# Recognizing a mixed surface on an integrase SAM-like domain

A surface that mixes greasy, polar and charged groups poses a problem of matching. A binder must cover the nonpolar patches while supplying partners for the polar groups it takes away from water. The surface here belongs to an integrase SAM-like N-terminal domain-containing protein from Puccinia striiformis, and the binder is a helical miniprotein of 64 residues. All structures and binding outcomes below come from computation, not from measurement.

Target sequence: MDTKKIQHFIHNGSTNQTLAPPDLRVLDGWKWSTLLGYNTAVKKFEDFKRSTGVTHYKLPITPKDVYSFVTWAGRGVGDEGTTKINATSLKNYLFAIKAWHTFHNALYPYQTERRVKLMLKASGRHDATIPKRPEKAPVLIADLADLF

Starting binder: SVREYFAGLSDEELFEVLYEIEGEAKGAARSSRSRAARRRYRRIARLARAEQDQLARRIDEESQ

This is the structural model for those sequences.
């Protein structure tokens, strides 16, 4: 396992961490492809923090961070054809952020979950109203299936 | 090939792209009303996941 490939996940928020032997045993509890995916999701969250001008923070993230991230990444009223992600993807990103907190023994703000559930439900309704056959979305995915 | 379509990306960058494609395909499957469309999107998600797993193995091997 090359931990340099998952440094976003290794960092405590924006802060470098030196890994102790117990930390390596915790990392071994996840499949390598899972860790790479978690690292991808944390990188997206760091893009969010950077977009707000915050470059220095530690875990745990705040309830405001959770709500702001979901608003930033997900679809709301009037969002169409943007670079935002669908509600299913956003759930996966939040799952990765929770795993990030688990690794750092930080208390994820779970009190946000009921409000986040409503936010994701609303985002999911907007996802469903986006035409399934815009020339970009279904054509791009179908083209990628032929590449495999 | 997937690598040719995304020419110029490192293995790590390609993994990140496929991670997002998998999520988008899963979401498209859930919001599709057509049984055929749901099946196609789920297949795309599975293929993207399989390619991610192959890239993860390659990335791990390159680190040795």
């Amino acid at each position: 396992m090359d931990t340099k490939k998952i440094q976003h996940f290794i960092h405590n928020g924006s802060t470098n961490q030196t890994l102790a032997p117990p930390d390596l045993r915790v990392l071994d509890g996840w499949k390598w492809s899972t860790l790479l995916g978690y690292n991808t999701a944390v990188k997206k969250f760091e893009d969010f923090k950077r977009s707000t001008g915050v470059t220095h923070y530690k875990l745990p993230i705040t309830p405001k961070d959770v709500y702001s991230f979901v608003t930033w990444a997900g679809r709301g009223v009037g969002d169409e054809g943007t670079t935002k992600i669908n509600a299913t993807s956003l759930k996966n990103y939040l799952f990765a952020i929770k795993a990030w907190h688990t690794f750092h023994n930080a208390l994820y703000p779970y009190q946000t979950e009921r409000r986040v559930k409503l936010m994701l439900k609303a985002s999911g309704r907007h996802d469903a109203t986006i035409p399934k056959r815009p020339e970009k979305a279904p054509v791009l995915i179908a083209d990628l299936a032929d590449l495999f | 090939s997937v690598r040719e379509y995304f020419a110029g990306l490192s293995d790590e960058e390609l993994f990140e792209v496929l991670y997002e494609i998998e999520g988008e395909a899963k979401g498209a499957a859930r919001s599709s009303r057509s049984r055929a469309a749901r099946r196609r999107y789920r297949r795309i998600a599975r293929l993207a996941r399989a390619e991610q797993d192959q890239l993860a193995r390659r990335i791990d091997e390159e680190s040795q």

Each round makes mutations in the template, the best binder so far, and compares the variant with it.

## The contact with target W32

Round 1 changes K to L at position 26, in helix 2, and D to V at position 60, in helix 3. The lysine grazes target T88, and the aspartate rests against target W32. The variant scores below the template. Both new side chains keep the same partners, while binder S31 loses its packing on target A128 and binder Y5 reaches target A142. These contacts offer no clear explanation.

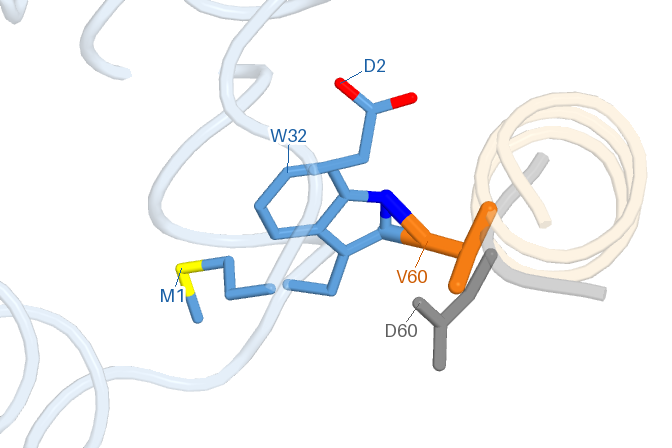
D to V at position 60 beside target M1, D2 and W32, with the old side chain gray, the new one orange and target residues blue. Only one of the repeated predictions is pictured each time, with dashes for its possible hydrogen bonds; the text follows the consensus of the predictions, so the two can differ.

Round 2 again changes K to L at position 26, near target T88, but pairs it with D to Q at position 60, against target W32. Predicted affinity increases, and both mutations enter the template. Glutamine stays on the tryptophan, binder E24 gains packing on target N86, and binder S31 loses its hold on target A128 and K132. Only position 60 differs from round 1, so glutamine is favored over valine, perhaps because it is flexible, polar and easier to fit into a helix. The leucine's own effect is unknown.

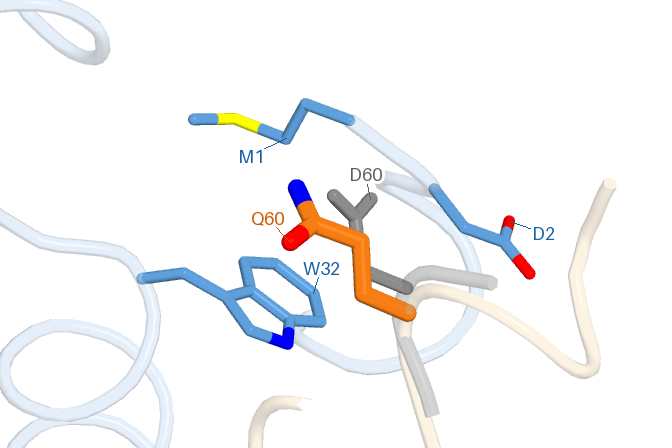
D to Q at position 60, with target M1, D2 and W32.

## Helix 2 along the target face

Round 3 makes two mutations in helix 2: F to L at position 15 and G to I at position 23. The phenylalanine lies on target L36 and G37, and the glycine lightly touches target N86 and S89. The variant is predicted to bind far worse, and it has no reliable placement. Leucine may cover the patch less well than a flat ring, or isoleucine may crowd its polar surroundings.

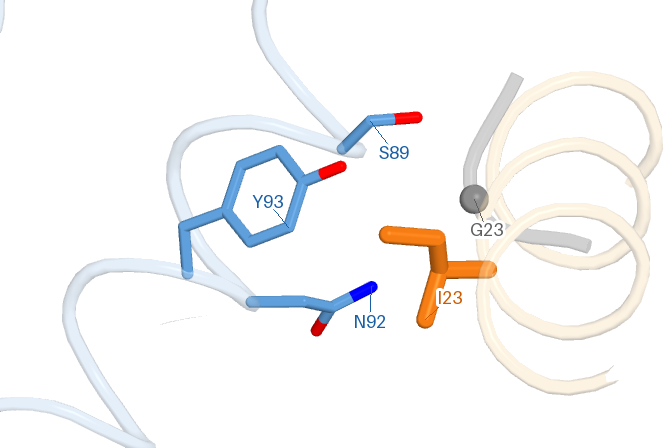
G to I at position 23, with target S89, N92 and Y93.

Round 4 combines L to M at position 18, Y to S at position 19 and R to M at position 40. The leucine brushes target L144, the tyrosine covers target G37, T40 and Y93, and the arginine, in helix 3, has no lasting partner. Predicted affinity decreases sharply, and the model cannot settle on a binding mode. Removal of the broad tyrosine ring is the likeliest cause, though it is not tested alone.

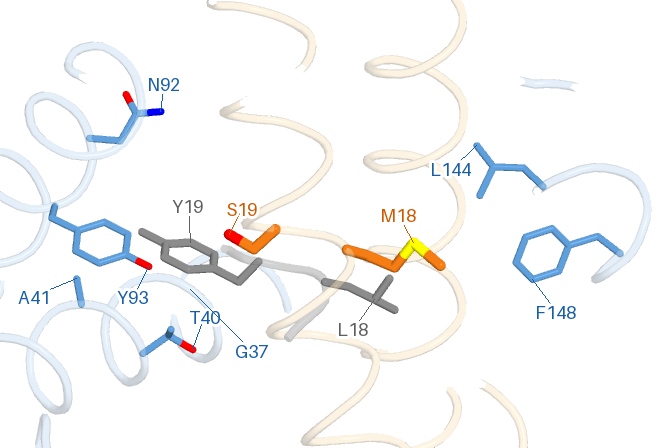
Y to S at position 19 and L to M at position 18, with target residues including G37, T40, Y93 and L144.

In round 5 the mutations are E to D at position 12 and R to S at position 49. The glutamate forms a salt bridge with target K5, and the arginine hydrogen bonds to target S33. This pair scores far below the template. Aspartate preserves the salt bridge, but serine makes no stable contact, and binder E24 stops packing on target N86. The lost hydrogen bond and aspartate's weaker preference for helices could both contribute.

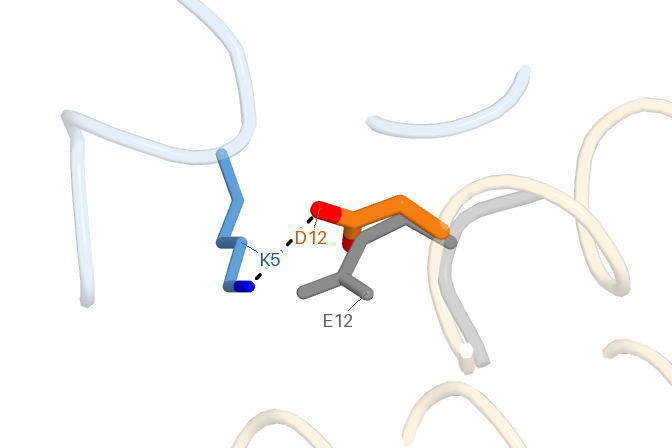
E to D at position 12, with target K5.

Round 6 couples F to L at position 15, where the ring meets target L36 and G37, with A to K at position 37, a helix 3 site lacking steady contacts. The result is a large decrease in predicted affinity, with no trustworthy pose. Sharing this leucine with round 3 strengthens the inference that the phenylalanine matters.

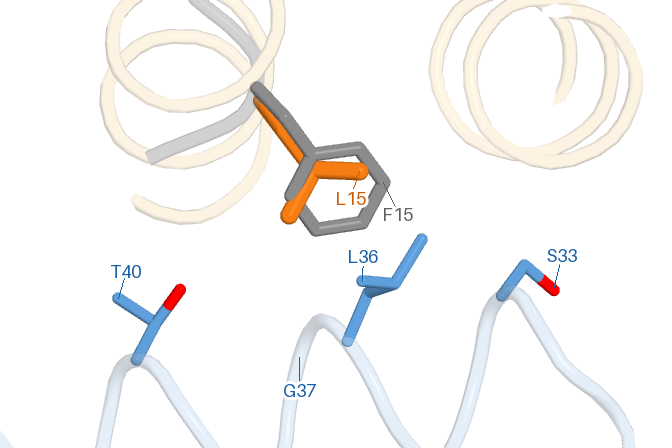
F to L at position 15, with target S33, L36, G37 and T40.

Round 7 introduces E to I at position 24 and Q to L at position 60. The glutamate packs and hydrogen bonds at target N86, including its backbone, while the glutamine leans on target W32. The variant scores far below the template and cannot be placed with confidence. Isoleucine has no polar side-chain atoms to offer the loop, which probably hurts, although the leucine may share responsibility.

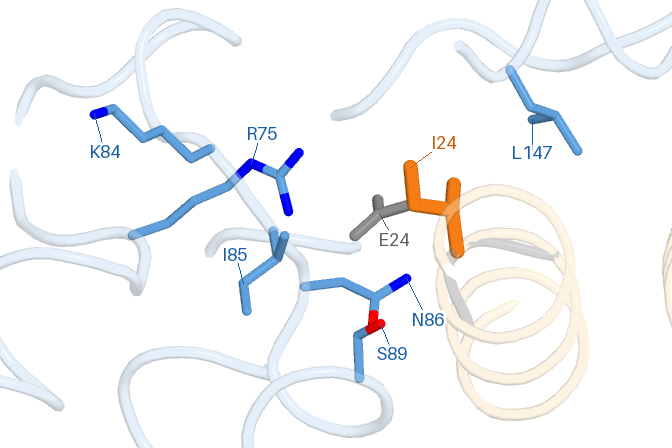
E to I at position 24, with the variant laid onto the earlier design's pose near target I85, N86 and S89.

Round 8 changes E to A at position 16, G to K at position 23 and E to R at position 24. Binder E16 packs on target T40 and pairs with target K43, the glycine skims target N86 and S89, and binder E24 bonds to target N86. Predicted binding is much worse. Alanine gives up the salt bridge, lysine lies against target S89 and N92, and arginine bonds to the backbone of target K84, L147 and F148. The new contacts apparently cannot make up for removing two acids and adding positive charge near a lysine-rich surface.

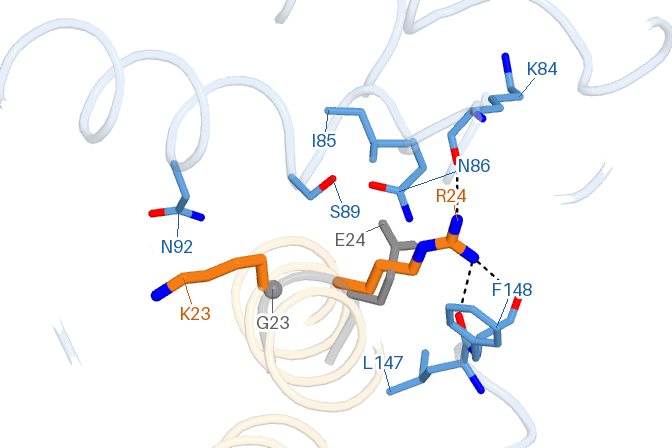
E to R at position 24 and G to K at position 23, with target residues including K84, N86, S89, N92 and F148.

## Helix 3 and the polar contacts of helix 2

Round 9 puts aromatic rings into helix 3, with R to Y at position 40 and I to W at position 59. The arginine has no consistent partner, and the isoleucine touches target K5. Predicted affinity is about unchanged, so the template stays. Tyrosine packs on target K136, V139 and D143 and hydrogen bonds to the last, while tryptophan adds target L36. However, binder E24 loses a hydrogen bond to target N86, Q60 leaves target W32, and S63 loses its bond to target D2. Gains and losses may cancel.

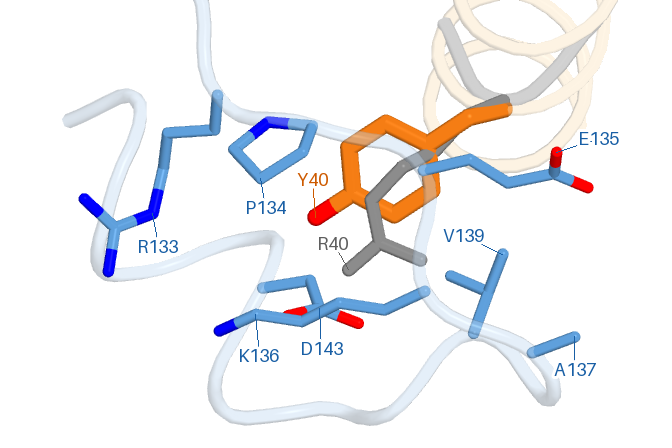
R to Y at position 40, with target residues including K136, V139 and D143.

Round 10 brings E to D at position 16, G to R at position 27 and I to Q at position 59. The glutamate engages target T40 and K43, the glycine sits loosely by target N86 and T88, and the isoleucine meets target K5. The variant is predicted to bind much worse. Aspartate keeps the salt bridge and glutamine bonds to target W32, but arginine only grazes target A87, T88 and D127. The binder shifts, and its E24 loses the backbone-mediated bonds with target N86. A bulky residue at position 27 may displace the helix.

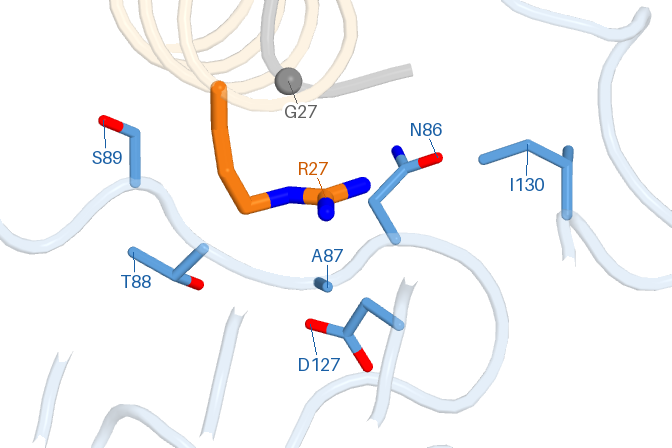
G to R at position 27, with target residues including N86, A87, T88 and D127.

Round 11 makes three conservative mutations: E to Q at position 20, E to D at position 24 and R to K at position 40. Binder E20 brushes target K44, S89 and Y93, binder E24 bonds to target N86, and the arginine is unpartnered. The variant scores level with the template and is not kept. Glutamine contacts target I85 and S89, aspartate bonds to target N86 and S89, and lysine reaches target A142. A shorter acid seems able to serve this loop, at least in this combination.

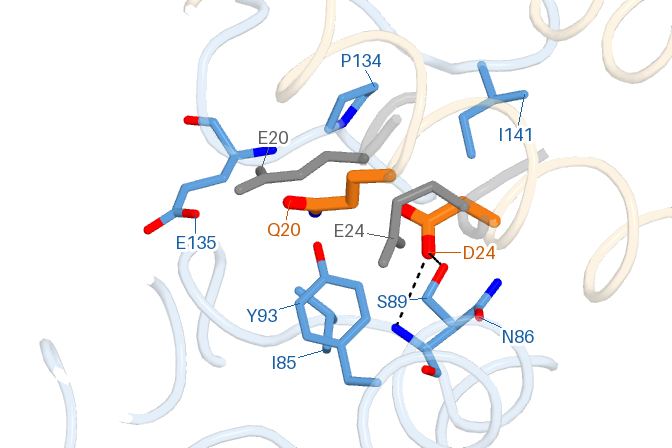
E to D at position 24 and E to Q at position 20, with target residues including I85, N86, S89 and I141.

## Around target G37 and the N86 loop

Round 12 changes F to V at position 15 and Y to P at position 19, whose rings together cover target L36, G37, T40 and Y93. Predicted affinity decreases steeply, and no dependable pose emerges. Both flat surfaces are gone, and proline, lacking a backbone NH, probably also disrupts helix 2.

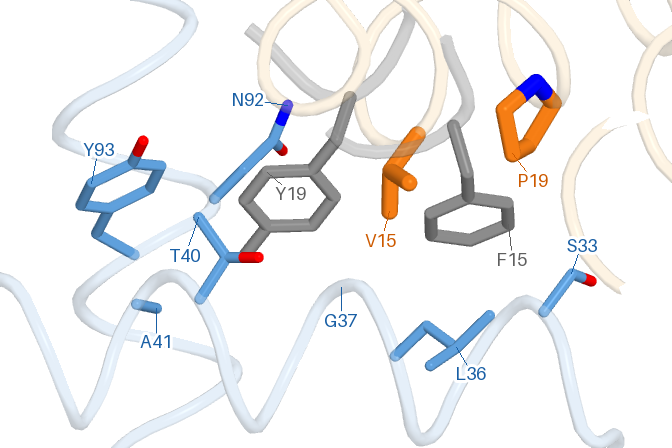
F to V at position 15 and Y to P at position 19, with target residues including L36, G37, T40 and Y93.

Round 13 tests E to D at position 20, A to V at position 25 and G to R at position 27. The glutamate lightly touches target K44, S89 and Y93, the alanine has no steady partner, and the glycine grazes target N86 and T88. The combination scores far below the template. Aspartate bonds to target Y93, valine brushes target I141 and L144, and arginine contacts target N86 and D127. As in round 10, the pose moves and binder E24 loses a backbone bond to target N86, again suggesting that arginine fits poorly at position 27.

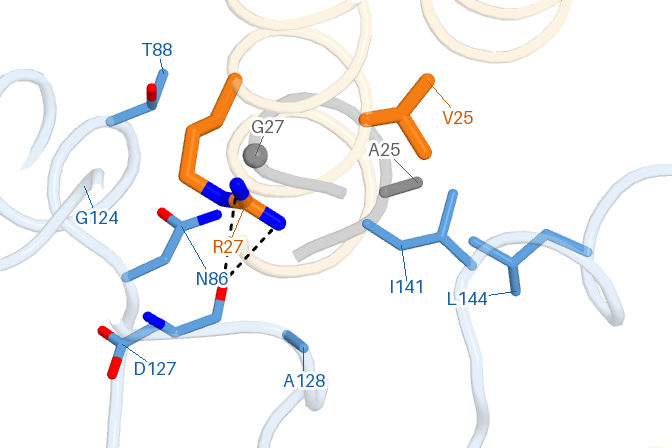
G to R at position 27 and A to V at position 25, with target residues including N86, D127, I141 and L144.

Round 14 pairs E to D at position 16, by target T40 and K43, with G to N at position 23, close to target N86 and S89. Predicted affinity holds roughly steady, and the template is retained. Aspartate keeps the salt bridge and bonds to target T40, while asparagine bonds to target S89 and N92. Position 23 can evidently hold a modest polar side chain, and the aspartate looks an unlikely sole cause of the decrease in round 10.

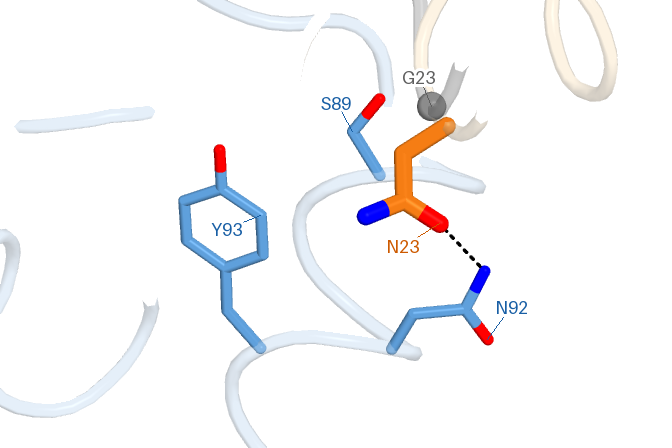
G to N at position 23, with target S89, N92 and Y93.

Round 15 repeats F to L at position 15 and G to I at position 23, adding S to A at position 63. The ring covers target L36 and G37, the glycine borders target N86 and S89, and the serine bonds to target D2. The variant is predicted to bind far worse, with an uncertain pose. The pair from round 3 is enough to account for this, so little is learned about the serine.

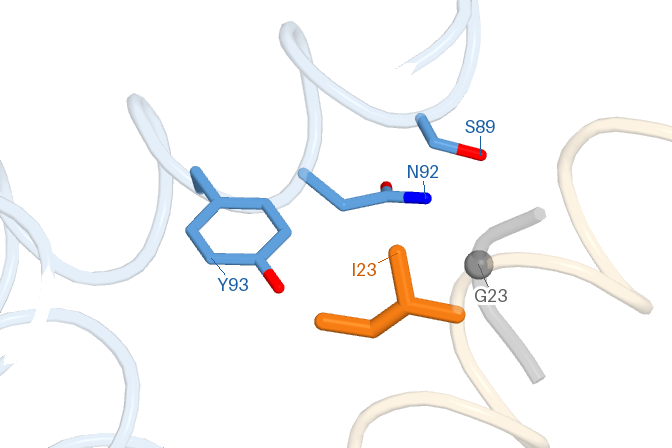
G to I at position 23, with target S89, N92 and Y93.

Round 16 joins F to V at position 15, over target L36 and G37, with A to M at position 28, which just touches target N86. It scores well below the template, by a large margin. The binder shifts, methionine finds target I141, and valine keeps target L36 but loses G37. Because glycine has no side chain, covering it plausibly takes the reach of a ring.

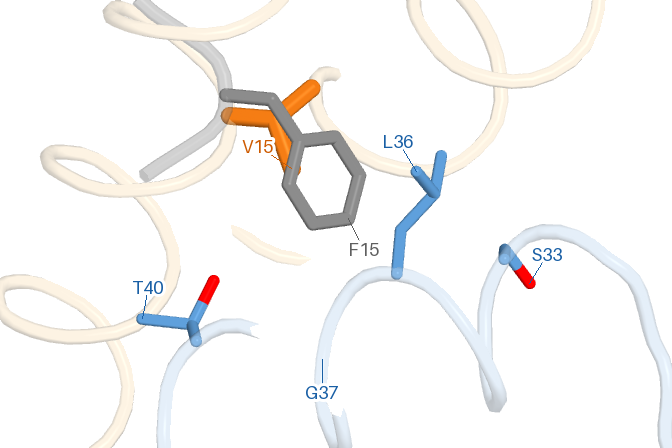
F to V at position 15, with target S33, L36, G37 and T40.

Round 17 makes E to D at position 12 and E to Q at position 24, altering the partners of target K5 and N86 respectively. Predicted affinity decreases. The salt bridge survives, and glutamine packs on target I141 while its backbone bonds to target N86 and S89, but the side-chain bonds to N86 disappear. This fits a preference for an acid at position 24, although the aspartate, also present in round 5, may carry part of the cost.

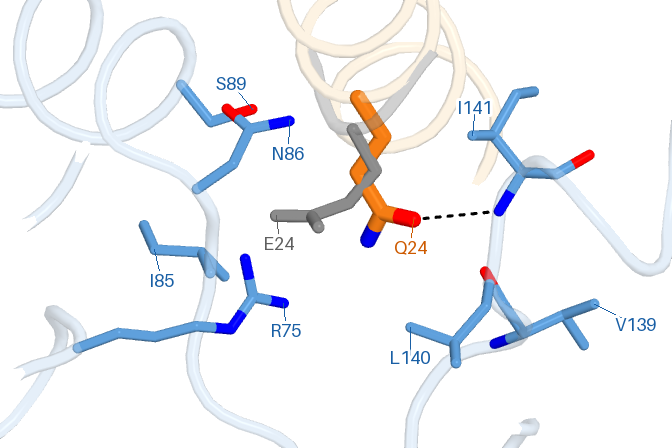
E to Q at position 24, with target residues including N86, S89 and I141.

## The margins of the interface

Round 18 changes A to M at position 36 and R to Q at position 40, helix 3 sites without persistent contacts. The variant is predicted to bind about as well as the template, which stays in place. Methionine finds no partner, and glutamine only brushes target A142 and A145. Alongside rounds 9 and 11, this suggests that position 40 is permissive.

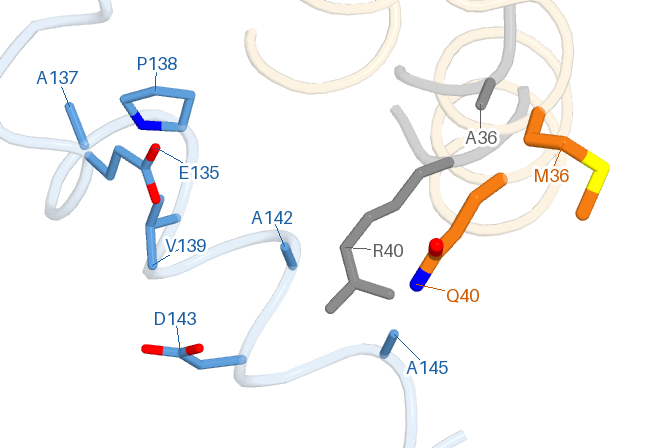
R to Q at position 40 and A to M at position 36, with target residues including A142 and A145.

Round 19 combines E to S at position 22, S to T at position 31 and Q to M at position 52. The serine, in helix 2, barely reaches target A128, and the other two have no steady contacts. The variant scores above the template and replaces it. Threonine packs on target A128, plausibly through its extra methyl group, while positions 22 and 52 remain unpartnered. The pose shifts, bringing binder V2 and Y5 to target L147 and binder L18 to target F148. Those contacts also appear in round 18 without benefit, and no single mutation can be credited.

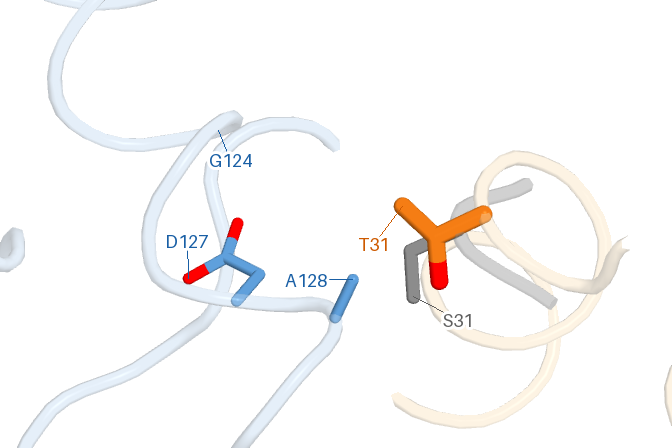
S to T at position 31, with target G124, D127 and A128.

## What the site asks of a binder

The best design is the round 19 variant, which carries the mutations of rounds 2 and 19. It is predicted to bind better than the starting binder, and its modelled interface is confident.

Final binder: SVREYFAGLSDEELFEVLYEISGEALGAARTSRSRAARRRYRRIARLARAEMDQLARRIQEESQ

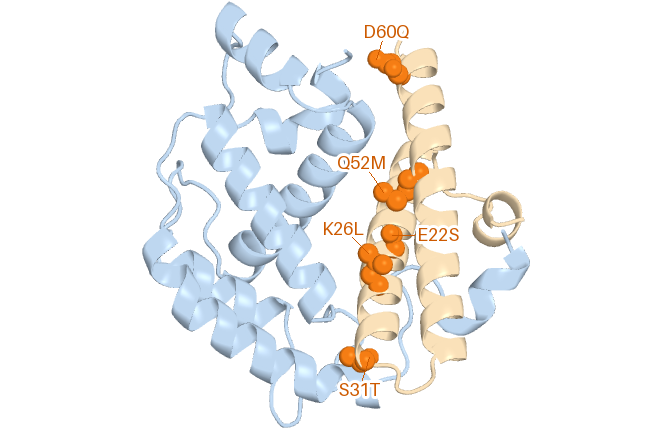
The whole final complex, with the target pale blue, the binder pale orange and side chains that differ from the start as orange spheres.

The predictions favor an interface built on helix 2. Aromatic rings at binder positions 15 and 19 cover target L36, G37, T40 and Y93. An acid at position 24 bonds to target N86 and S89, while acids at positions 12 and 16 pair with target K5 and K43, with glutamate the safer choice at 12. Position 23 suits glycine or asparagine.

Around this core, the favored design places glutamine at position 60 on target W32 and threonine at position 31 on target A128. Nonpolar binder residues, including V2, Y5, L18, I21, I44 and L47, cover the target stretch from V139 to F148.

The predictions disfavor losing either ring, proline within helix 2, isoleucine or lysine at position 23, a non-acidic residue at 24, arginine at 27 and valine at 60. Most of these preferences are inferred from combined mutations. Extra contacts alone do not reliably increase predicted affinity, especially when the bonds to the target's N86 loop suffer.